# Reading a Nanobody Interface on Ribonuclease P Protein, Round by Round

The target is the protein component of bacterial ribonuclease P, which helps the enzyme's RNA subunit trim precursor tRNAs. Its sequence is: MIGIKVKGSFRFTKKQRITYPQDFRRVMKLGRRLSSQNFVLFLKRNDHLFHRLGVVIKKEIGPATFRNRMKRYLREFFRLHRHQIKGSYDIILMVKKGCSINRYQEAEEELKKLFVI

The binder is a nanobody, a single antibody domain that reaches its target largely through three loops, CDR1 to CDR3. The starting sequence is: QVQLQESGGGLVQAGGSLRLSCAASGITFEVLFAAWYRQTPGKQRERIAIILQEDETFYVDSVKGRFTISRDDAKNTMYLQMNSLIPEDTAVYYCNLAGMEGAYLDLFWGRGTQVTVSS

Computed backbone of the complex, before any changes:
Amino acid sequence: MIGIKVKGSFRFTKKQRITYPQDFRRVMKLGRRLSSQNFVLFLKRNDHLFHRLGVVIKKEIGPATFRNRMKRYLREFFRLHRHQIKGSYDIILMVKKGCSINRYQEAEEELKKLFVI
Amino acid sequence: QVQLQESGGGLVQAGGSLRLSCAASGITFEVLFAAWYRQTPGKQRERIAIILQEDETFYVDSVKGRFTISRDDAKNTMYLQMNSLIPEDTAVYYCNLAGMEGAYLDLFWGRGTQVTVSS
């Protein structure tokens, strides 16, 4: 049976964001680290019963317009696909130096492989 | 060595204003996040304001509309403008910086500055 995503469940709310620096540090230090061509993924199981997202994009990655576009792509991916990620994780996505992503679909394809979904 | 120095605390009458500053020295990395915390005796330290990348901010409800966090990356200084102060704002205020010198986020704390609001 093909899974059906429910409208409205795709909202990315404030509670679904990692906003405490201590939580960023904990996930990066103690979580599982995975890497792809353009992204680093940190994962740590949490007790919230929903996934949370933190995004890290250093200024060295590119100009502000590029960095803002990458942030938008990562947040859009999370909004659209988080229900396909089993479990409940604090998730940090970091953009690598030399990132060659120019379109959302490119980010989506790479991230699906990284999350194995 | 990273060092944070808070200034601008002190005694103020209720309804008054203070501007806290936190000057950072020894910074060799990009500051990713900056935050203000406060602590009253017998309570846990509470984050009251944070400024994330691209100037996205979050405040606890008790200070929304009264407090404004900002930063000046060129000066490695962050600020907390505190308006309409009430006695419940009396606390030690701590600045907090976060950045990456290595593979994970490092956190740095100031020594704290006392704010006392008299009725």
């Amino acid at each position: 049976m093909i899974g059906i995503k429910v409208k409205g469940s795709f909202r990315f709310t404030k509670k679904q964001r990692i906003t405490y620096p201590q939580d960023f540090r904990r996930v990066m230090k103690l979580g599982r680290r995975l890497s792809s061509q353009n992204f680093v993924l940190f994962l740590k199981r949490n007790d919230h019963l929903f996934h949370r997202l933190g995004v890290v994009i250093k200024k060295e990655i590119g100009p502000a317009t590029f960095r803002n576009r990458m942030k938008r792509y990562l947040r859009e991916f999370f909004r659209l696909h988080r229900h396909q990620i089993k479990g409940s994780y604090d998730i940090i996505l970091m953009v690598k130096k030399g990132c060659s992503i120019n379109r959302y679909q490119e980010a989506e394809e790479e991230l699906k492989k990284l999350f194995v979904i | 060595q990273v060092q944070l120095q808070e200034s601008g605390g002190g005694l103020v009458q209720a309804g008054g204003s203070l501007r806290l500053s936190c000057a950072a020295s020894g910074i060799t990395f990009e500051v990713l996040f900056a935050a203000w915390y406060r602590q009253t005796p017998g309570k846990q330290r509470e984050r009251i304001a944070i400024i994330l990348q691209e100037d996205e901010t979050f405040y606890v409800d008790s200070v929304k509309g009264r407090f404004t966090i900002s930063r000046d990356d060129a000066k490695n200084t962050m600020y907390l403008q505190m308006n309409s102060l009430i006695p419940e704002d009396t606390a030690v205020y701590y600045c907090n910086l976060a950045g990456m010198e290595g593979a994970y986020l490092d956190l740095f704390w100031g020594r704290g500055t006392q704010v006392t609001v008299s009725s």

Residues are numbered sequentially along each chain as shown, not by an antibody scheme.

Both the structures and the binding outcomes described here are computed predictions; none of them has been measured.

Look at the site first. The target offers a small nonpolar patch, with Pro21, Phe24 and Met28 on helices, surrounded by a great deal of positive charge: Lys14, Arg17, Arg25, Lys58, Lys59, Arg67, Lys71 and Arg75. The starting binder answers both features. Its Phe33, Ile50, Ala98, Leu105 and Leu107 all touch Pro21, while Glu54, Glu56, Asp73 and Asp106 form salt bridges with basic target residues. Glu30 sits by Lys58 and Lys59, and Phe58 lies over Lys14, Arg17 and Thr19.

In each round, one or two mutations go onto the current lead, meaning the best design so far. A variant becomes the new lead only if it is predicted to bind better. Try to guess each answer before reading on.

## 1. F33Q

Should I expect F33Q, in CDR1, to leave binding to the target intact, or change it? Change it, and much for the worse: predicted binding drops sharply, and the starting design remains the current lead.

Phe33 rests against the target's Pro21 and Phe24. The model cannot place Gln33 with confidence, so its new contacts can't be read. A likely reason for the drop is that a polar amide replaces an aromatic ring in a nonpolar spot.

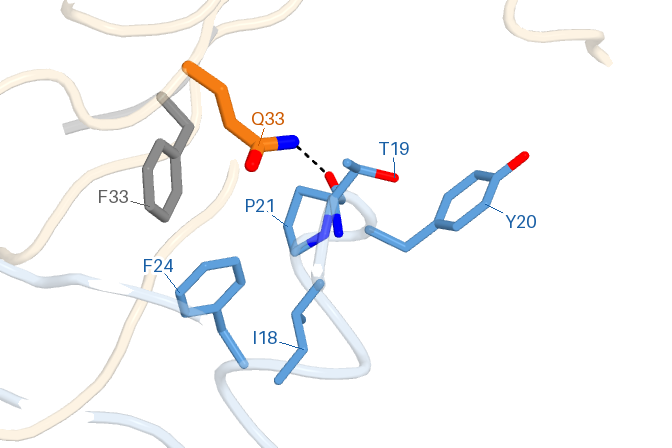
Close-up of F33Q with target residues Ile18, Thr19, Tyr20, Pro21 and Phe24; the old side chain is gray, the new one orange and the target's residues blue. In every panel, a dashed line is a polar contact in that particular model; the text follows the consensus of the predictions, so the two can differ.

## 2. E30R

Does binding survive E30R, also in CDR1, intact? No, it is predicted to weaken greatly, so the lead doesn't change.

Glu30 lies against the target's Lys58 and Lys59, and its side chain hydrogen-bonds to the backbone of Lys59. Arg30 loses that bond and sits near Lys59 with the same positive charge, though it does touch the target's Glu60. Repulsion between like charges probably contributes. The damage also reaches CDR3, where Asp106 gives up its salt bridge with the target's Arg25.

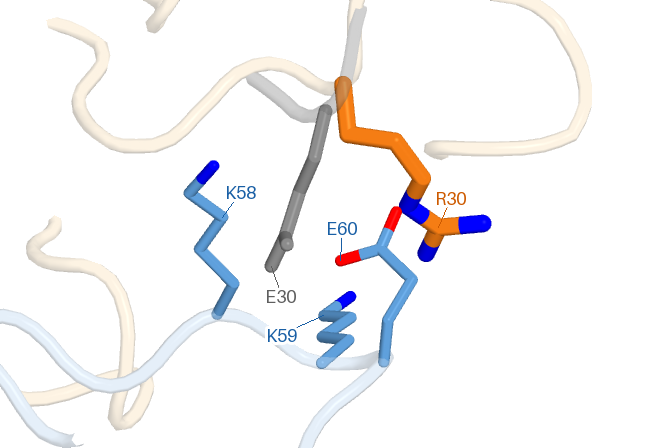
Close-up of E30R with target residues Lys58, Lys59 and Glu60.

## 3. F58Y

True or false: the F58Y variant, changed in CDR2, would outperform the current lead in binding the target. True, the prediction favors it by a plain margin, and F58Y is carried forward as the new lead.

Phe58 packs against the target's Lys14, Arg17 and Thr19. Tyr58 keeps its hold on Lys14 and Thr19 and now hydrogen-bonds to Arg17. The added hydroxyl, which allows a polar contact that Phe cannot make, may explain the gain. Nearby, the binder's Glu56 also picks up a salt bridge with the target's Lys71.

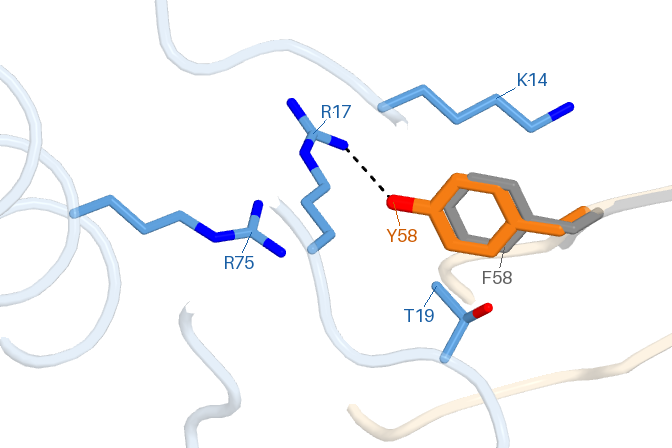
Close-up of F58Y with target residues Lys14, Arg17, Thr19 and Arg75.

## 4. L105Q and L107E

True or false: L105Q and L107E, both in CDR3, together make the nanobody a weaker binder of the target. True, it becomes much weaker by prediction, and the F58Y design stays in front.

Leu105 touches the target's Pro21, Phe24 and Arg25, and its backbone hydrogen-bonds to Arg25. Gln105 holds no lasting contact. Leu107 covers Pro21, Gln22 and Arg25, whereas Glu107 keeps only Pro21. Trading two nonpolar side chains for polar ones beside Pro21 is a plausible cause, but this round can't divide the blame between them.

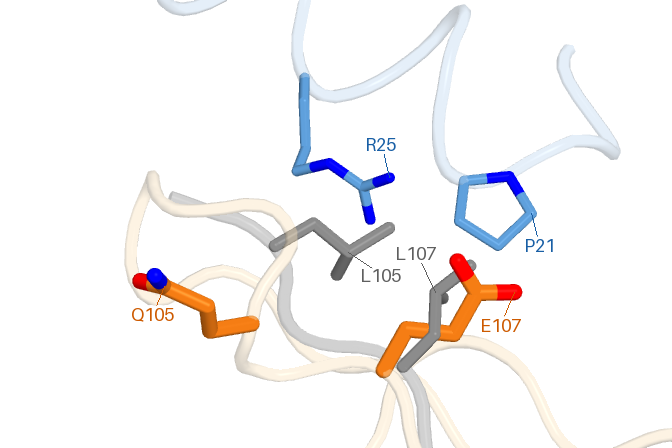
Close-up of L105Q and L107E with target residues Pro21 and Arg25, the old binder laid onto the new pose.

## 5. E30W and Q53I

Quick sanity check on E30W in CDR1 plus Q53I in CDR2: gain, loss, or wash? Loss, and a large one in the prediction. The lead keeps its place.

In the lead, Glu30 contacts Lys58 and Lys59 of the target, and the side chain of Gln53 hydrogen-bonds to the backbone of Ile57. Neither Trp30 nor Ile53 gets a trustworthy position in the model. Both replacements are nonpolar and cannot be expected to restore those polar links, which may be why the pair fails; the two effects remain tangled.

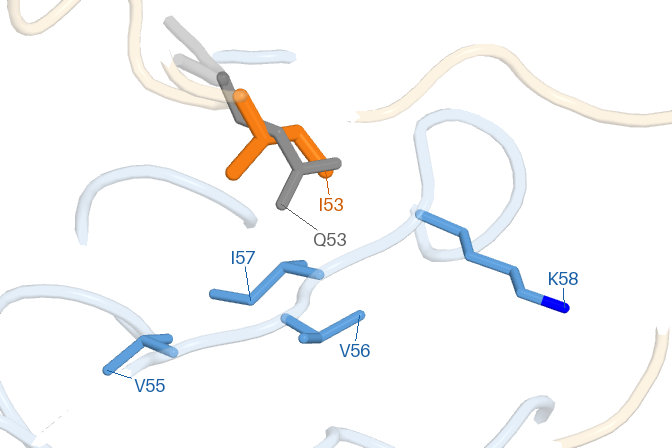
Close-up of Q53I with target residues Val55, Val56, Ile57 and Lys58.

## 6. E30D and Q53S

If the binder carried E30D and Q53S, would its binding to the target get stronger? No, it would be expected to weaken, plainly though not drastically, and the lead holds.

Asp30 is still acidic but one carbon shorter than Glu30. It loses the contacts with the target's Lys58 and Lys59 and ends up near Glu60, another negative charge. Ser53, for its part, hydrogen-bonds to the backbone of both Val55 and Ile57. Elsewhere, Glu54 loses its salt bridge with the target's Arg67, and Glu56 loses the one with Arg17. The shorter acid is a reasonable suspect, but the round doesn't isolate it.

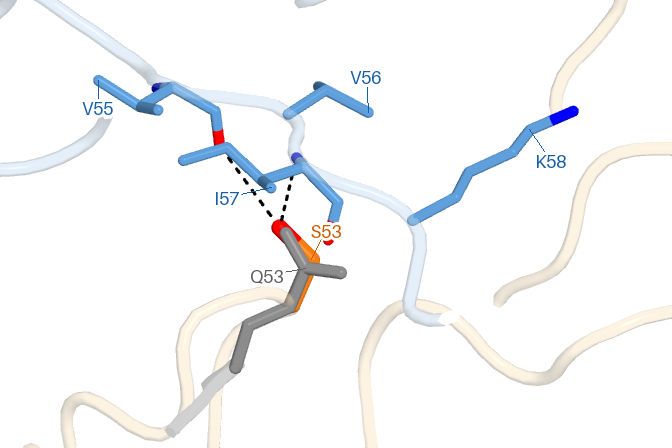
Close-up of Q53S with target residues Val55, Val56, Ile57 and Lys58.

## 7. E30Y

Should I expect E30Y on its own to leave binding to the target intact, or change it? Change it, for the worse: the predicted loss is plain, and the lead stays put.

This one is instructive because Tyr30 keeps much of what Glu30 had: contact with the target's Lys58 and the side-chain hydrogen bond to the backbone of Lys59. It gives up the packing on Lys59, and it has no negative charge to set against the two lysines, which may be what costs it. CDR3 shifts too, with Leu105 losing Pro21 and its backbone hydrogen bond to Arg25.

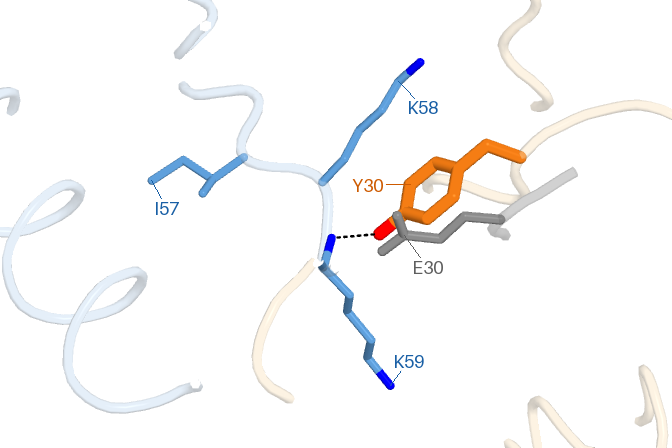
Close-up of E30Y with target residues Ile57, Lys58 and Lys59.

## 8. Y58L and N96M

Does binding survive Y58L in CDR2 and N96M in CDR3 intact? Yes, and it improves by a large predicted margin. Both mutations are carried forward in a new lead.

Leu58 touches only the target's Thr19, giving up Lys14 and the hydrogen bond to Arg17 that Tyr58 made. Asn96 has little to do with the target, while Met96 packs against Pro21. Swapping a polar side chain for a nonpolar one next to Pro21 probably helps, but the two mutations arrive together, so neither can claim the gain. On contacts alone, Y58L looks like a sacrifice, and nothing in those contacts says why it is tolerated.

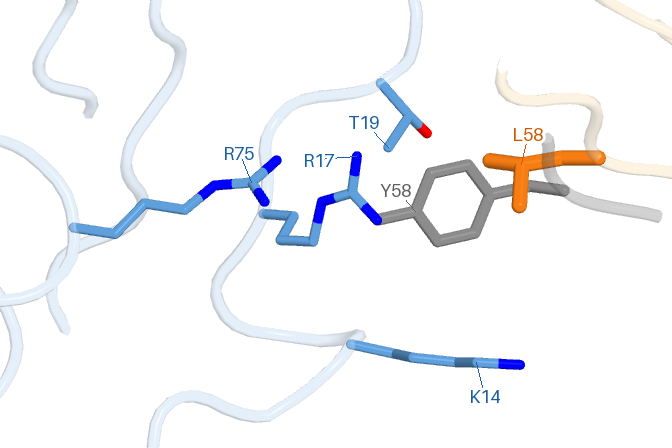
Close-up of Y58L with target residues Lys14, Arg17, Thr19 and Arg75.

## 9. E30S and L105Q

True or false: the variant with E30S and L105Q would outperform the current lead in binding the target. False, it would underperform badly according to the prediction, and the lead is unchanged.

Ser30 replaces the acid that faces the target's Lys58 and Lys59. Gln105 replaces a leucine that packs on Pro21 and Arg25. The model is unsure where either new side chain goes. One loses charge and the other loses nonpolar surface, so both are plausible contributors.

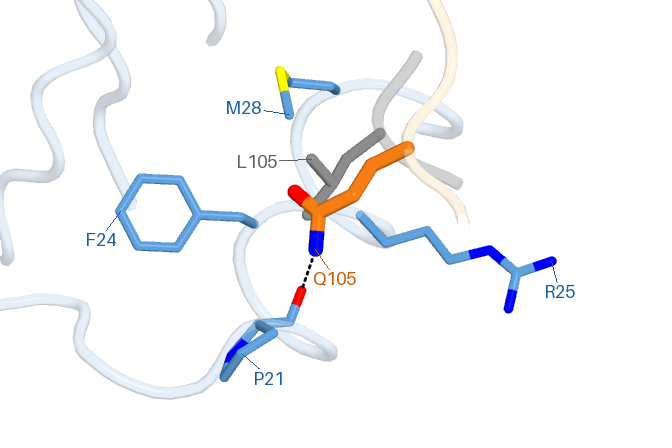
Close-up of L105Q with target residues Pro21, Phe24, Arg25 and Met28.

## 10. L107F

True or false: L107F, in CDR3, makes the nanobody a weaker binder of the target. True, and by a lot in the prediction, so the lead survives.

Here the contact list is little help at the mutated position: Phe107 touches Pro21, Gln22 and Arg25 of the target, exactly as Leu107 does. The changes appear elsewhere, as Tyr37 stops packing on Gln22, Met100 leaves Lys58 and Tyr104 leaves Met28. Perhaps the larger aromatic ring disturbs its surroundings, but that is only a guess.

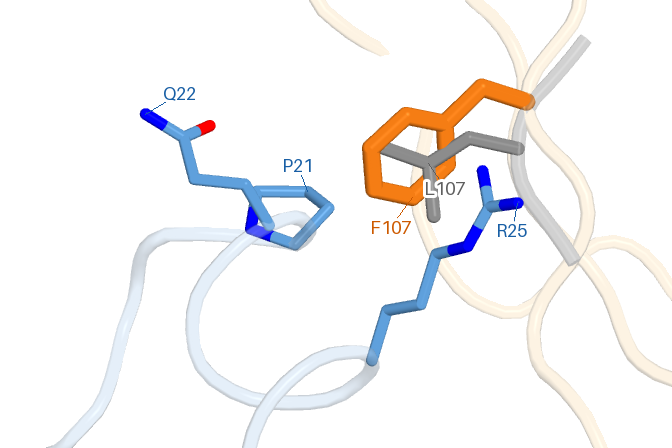
Close-up of L107F with target residues Pro21, Gln22 and Arg25.

## 11. L58E and L105P

Quick sanity check on L58E in CDR2 with L105P in CDR3: gain, loss, or wash? Loss, a plain one by prediction, and the lead remains.

On paper this looks attractive. Glu58 forms a salt bridge with the target's Arg17 and still touches Thr19. Pro105 keeps the backbone hydrogen bond to Arg25 and contacts Phe24 and Met28, though it lets go of Pro21. Met100 also loses Lys58. The new contacts don't account for the result, so a fresh salt bridge is no guarantee of a better prediction.

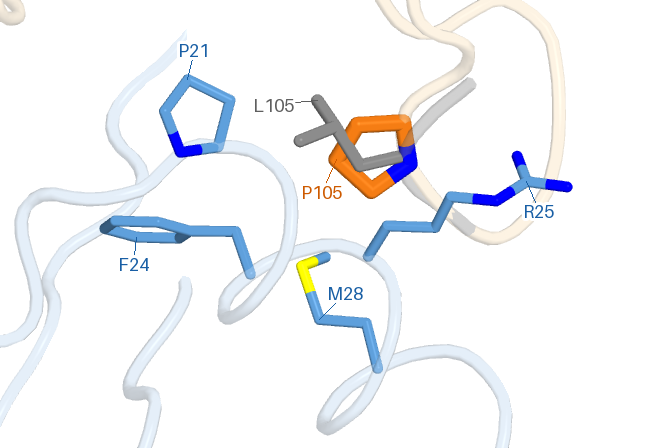
Close-up of L105P with target residues Pro21, Phe24, Arg25 and Met28.

## 12. E54L and L107D

If the binder carried E54L and L107D, would its binding to the target get stronger? No, it would weaken instead, by a plain predicted margin. The lead carries on.

Glu54, in CDR2, has a salt bridge with the target's Arg67. Leu54 lies against Arg67, Asn68 and Lys71 but has no charge to offer them. Asp107 does the reverse, gaining a salt bridge with Arg25 and losing the packing on Pro21 and Gln22. Putting a nonpolar group among basic residues and an acid beside Pro21 may be a poor exchange on both counts, though the shares are unknown.

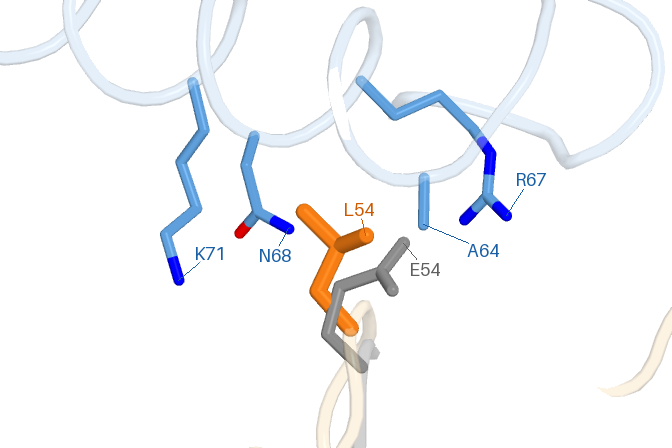
Close-up of E54L with target residues Ala64, Arg67, Asn68 and Lys71.

## 13. Q53S and M100Y

Should I expect Q53S in CDR2 and M100Y in CDR3 to leave binding to the target intact, or change it? Change it, for the worse: the model predicts a plain loss, and the lead is kept.

Both new side chains reproduce the old contacts. Ser53 still hydrogen-bonds to the backbone of Val55 and Ile57, and Tyr100 still packs on Met28, Lys58 and Met94 of the target. What disappears lies elsewhere, including the salt bridge between Glu54 and Arg67 and the contact of Tyr104 with Met28. The contacts at the mutated positions don't explain the loss.

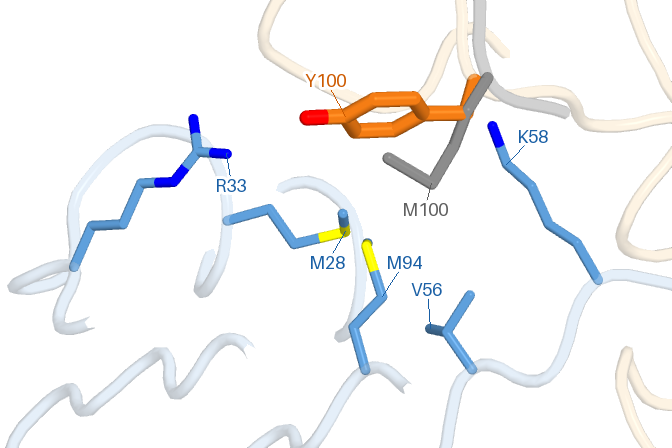
Close-up of M100Y with target residues Met28, Arg33, Val56, Lys58 and Met94.

## 14. M96F and L105K

Does binding survive M96F and L105K, both in CDR3, intact? No, it weakens severely in the prediction, and the lead stands.

Phe96 still packs on the target's Pro21, as Met96 does. Lys105 is a different matter: it loses Pro21 and has only a marginal contact with Arg25, a residue of the same charge. That mismatch is a likely contributor, although M96F can't be cleared. Asp106 also loses its salt bridge with Arg25.

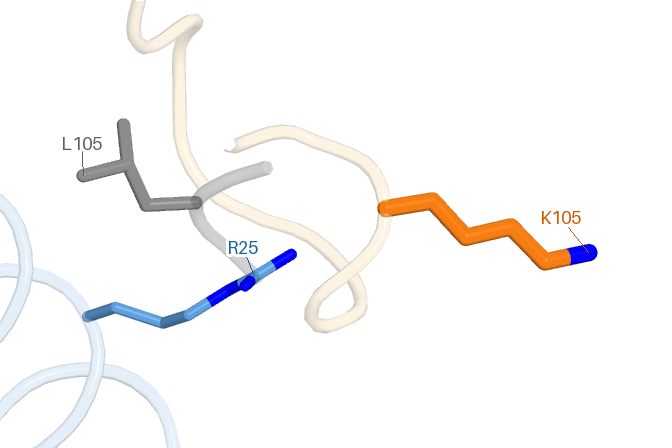
Close-up of L105K with target residue Arg25, the old binder laid onto the new pose.

## 15. E30W and L52T

True or false: the variant with E30W and L52T would outperform the current lead in binding the target. False, it would fall far short by prediction, so nothing is carried forward.

Trp30 again lacks a reliable position, this time alongside Thr52. The lead's Glu30 holds Lys58 and Lys59 of the target, whereas Leu52, in CDR2, only grazes Arg17 and Thr19. Removing the acid near two lysines may well matter, but the pairing leaves the cause open.

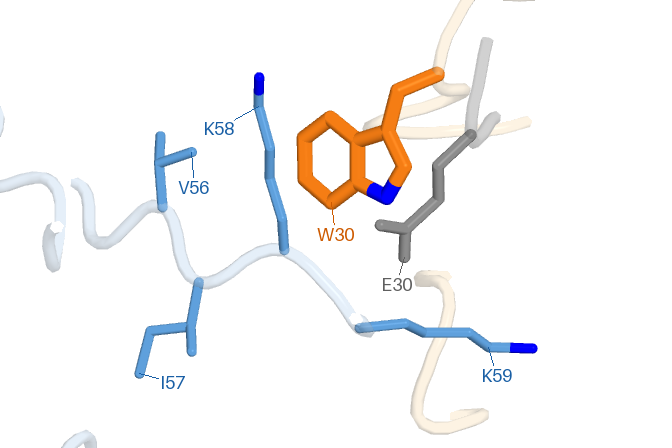
Close-up of E30W with target residues Val56, Ile57, Lys58 and Lys59.

## 16. L52S

True or false: L52S alone makes the nanobody a weaker binder of the target. True, it becomes far weaker in the prediction, and the lead keeps its leucine.

Leu52 has only slight contact with the target's Arg17 and Thr19, and Ser52 has none that lasts. Gln53 next door also drops its hydrogen bond to the backbone of Val55. These are small changes for so large an effect, and the contacts don't fully explain it. The smaller, polar serine may support the loop less well.

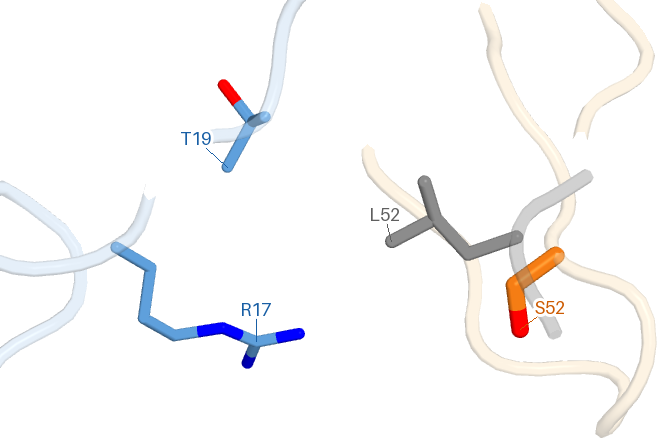
Close-up of L52S with target residues Arg17 and Thr19.

## 17. L105P and L107K

Quick sanity check on L105P together with L107K: gain, loss, or wash? Loss, again a large one in the prediction, and the lead is untouched.

Pro105 contacts Phe24, Arg25 and Met28 and keeps the backbone hydrogen bond to Arg25. Lys107 retains only Pro21, losing Gln22 and Arg25. A positive side chain near the target's Arg25 is poorly matched in charge, which may be part of the problem. Glu30 also swaps its Lys59 contacts for salt bridges with Arg67 and Lys71, without rescuing the prediction.

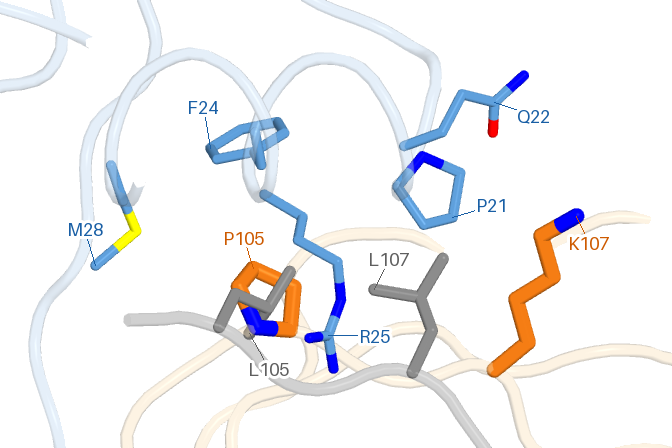
Close-up of L105P and L107K with target residues Pro21, Gln22, Phe24, Arg25 and Met28.

## 18. E30D and Y104M

If the binder carried E30D and Y104M, would its binding to the target get stronger? No, the prediction is that it would weaken, by a plain amount, and the lead is retained.

Asp30 barely reaches Lys59 and loses both Lys58 and the hydrogen bond to the Lys59 backbone. Met104, in CDR3, stays on the target's Lys29 but leaves Met28. The shorter acid probably reaches less well, yet Y104M may share the cost.

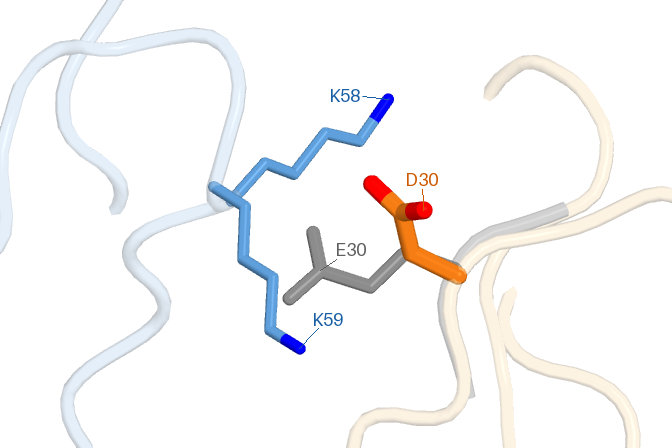
Close-up of E30D with target residues Lys58 and Lys59.

## The best design, and what this target wants

The best design overall is the one that emerged from round 8. It differs from the start at two positions, F58L and N96M, and is predicted to bind far better. Its sequence is: QVQLQESGGGLVQAGGSLRLSCAASGITFEVLFAAWYRQTPGKQRERIAIILQEDETLYVDSVKGRFTISRDDAKNTMYLQMNSLIPEDTAVYYCMLAGMEGAYLDLFWGRGTQVTVSS

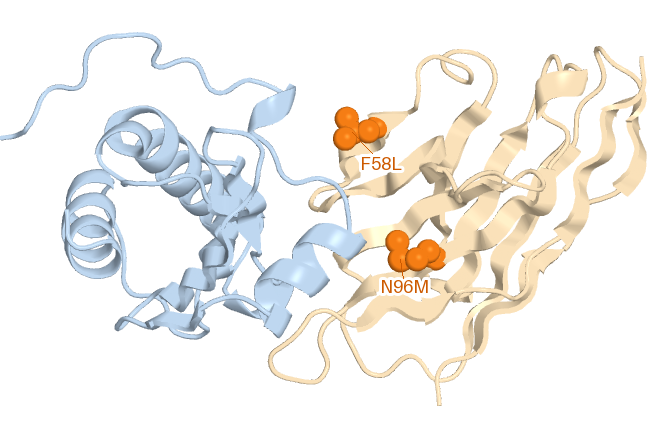
The whole final complex, target pale blue and binder pale orange, with the side chains that differ from the start shown as orange spheres.

The predictions favor a binder that sets nonpolar side chains against Pro21 and its neighbors and acids against the basic rim. Phe33 and Leu107 look demanding: a polar residue at 33, or even phenylalanine at 107, costs a great deal. Leu105 also seems best left alone, since glutamine, lysine and proline all accompany losses, though always with a second mutation. Met96 adds nonpolar contact with Pro21, but its benefit was never separated from that of Leu58.

At position 30, the predictions favor glutamate, with both its charge and its length. Arginine and tyrosine lose on their own, and aspartate, serine and tryptophan lose in company. Glu54 facing Arg67 appears worth keeping, on the evidence of one paired round. Glu56 and Asp106 make similar salt bridges but were never mutated.

Position 58 is more forgiving: tyrosine improves on phenylalanine, and leucine belongs to the best design, while glutamate loses alongside L105P despite its salt bridge. Leu52 matters more than its slight contacts suggest. Gln53, Met100 and Tyr104 have no winning replacement, but none was tested alone.

What to avoid, then, is positive charge near Lys59 or Arg25, polar side chains in the Pro21 patch, and the assumption that keeping or adding a contact is enough. Several variants did just that and were still predicted to bind less well.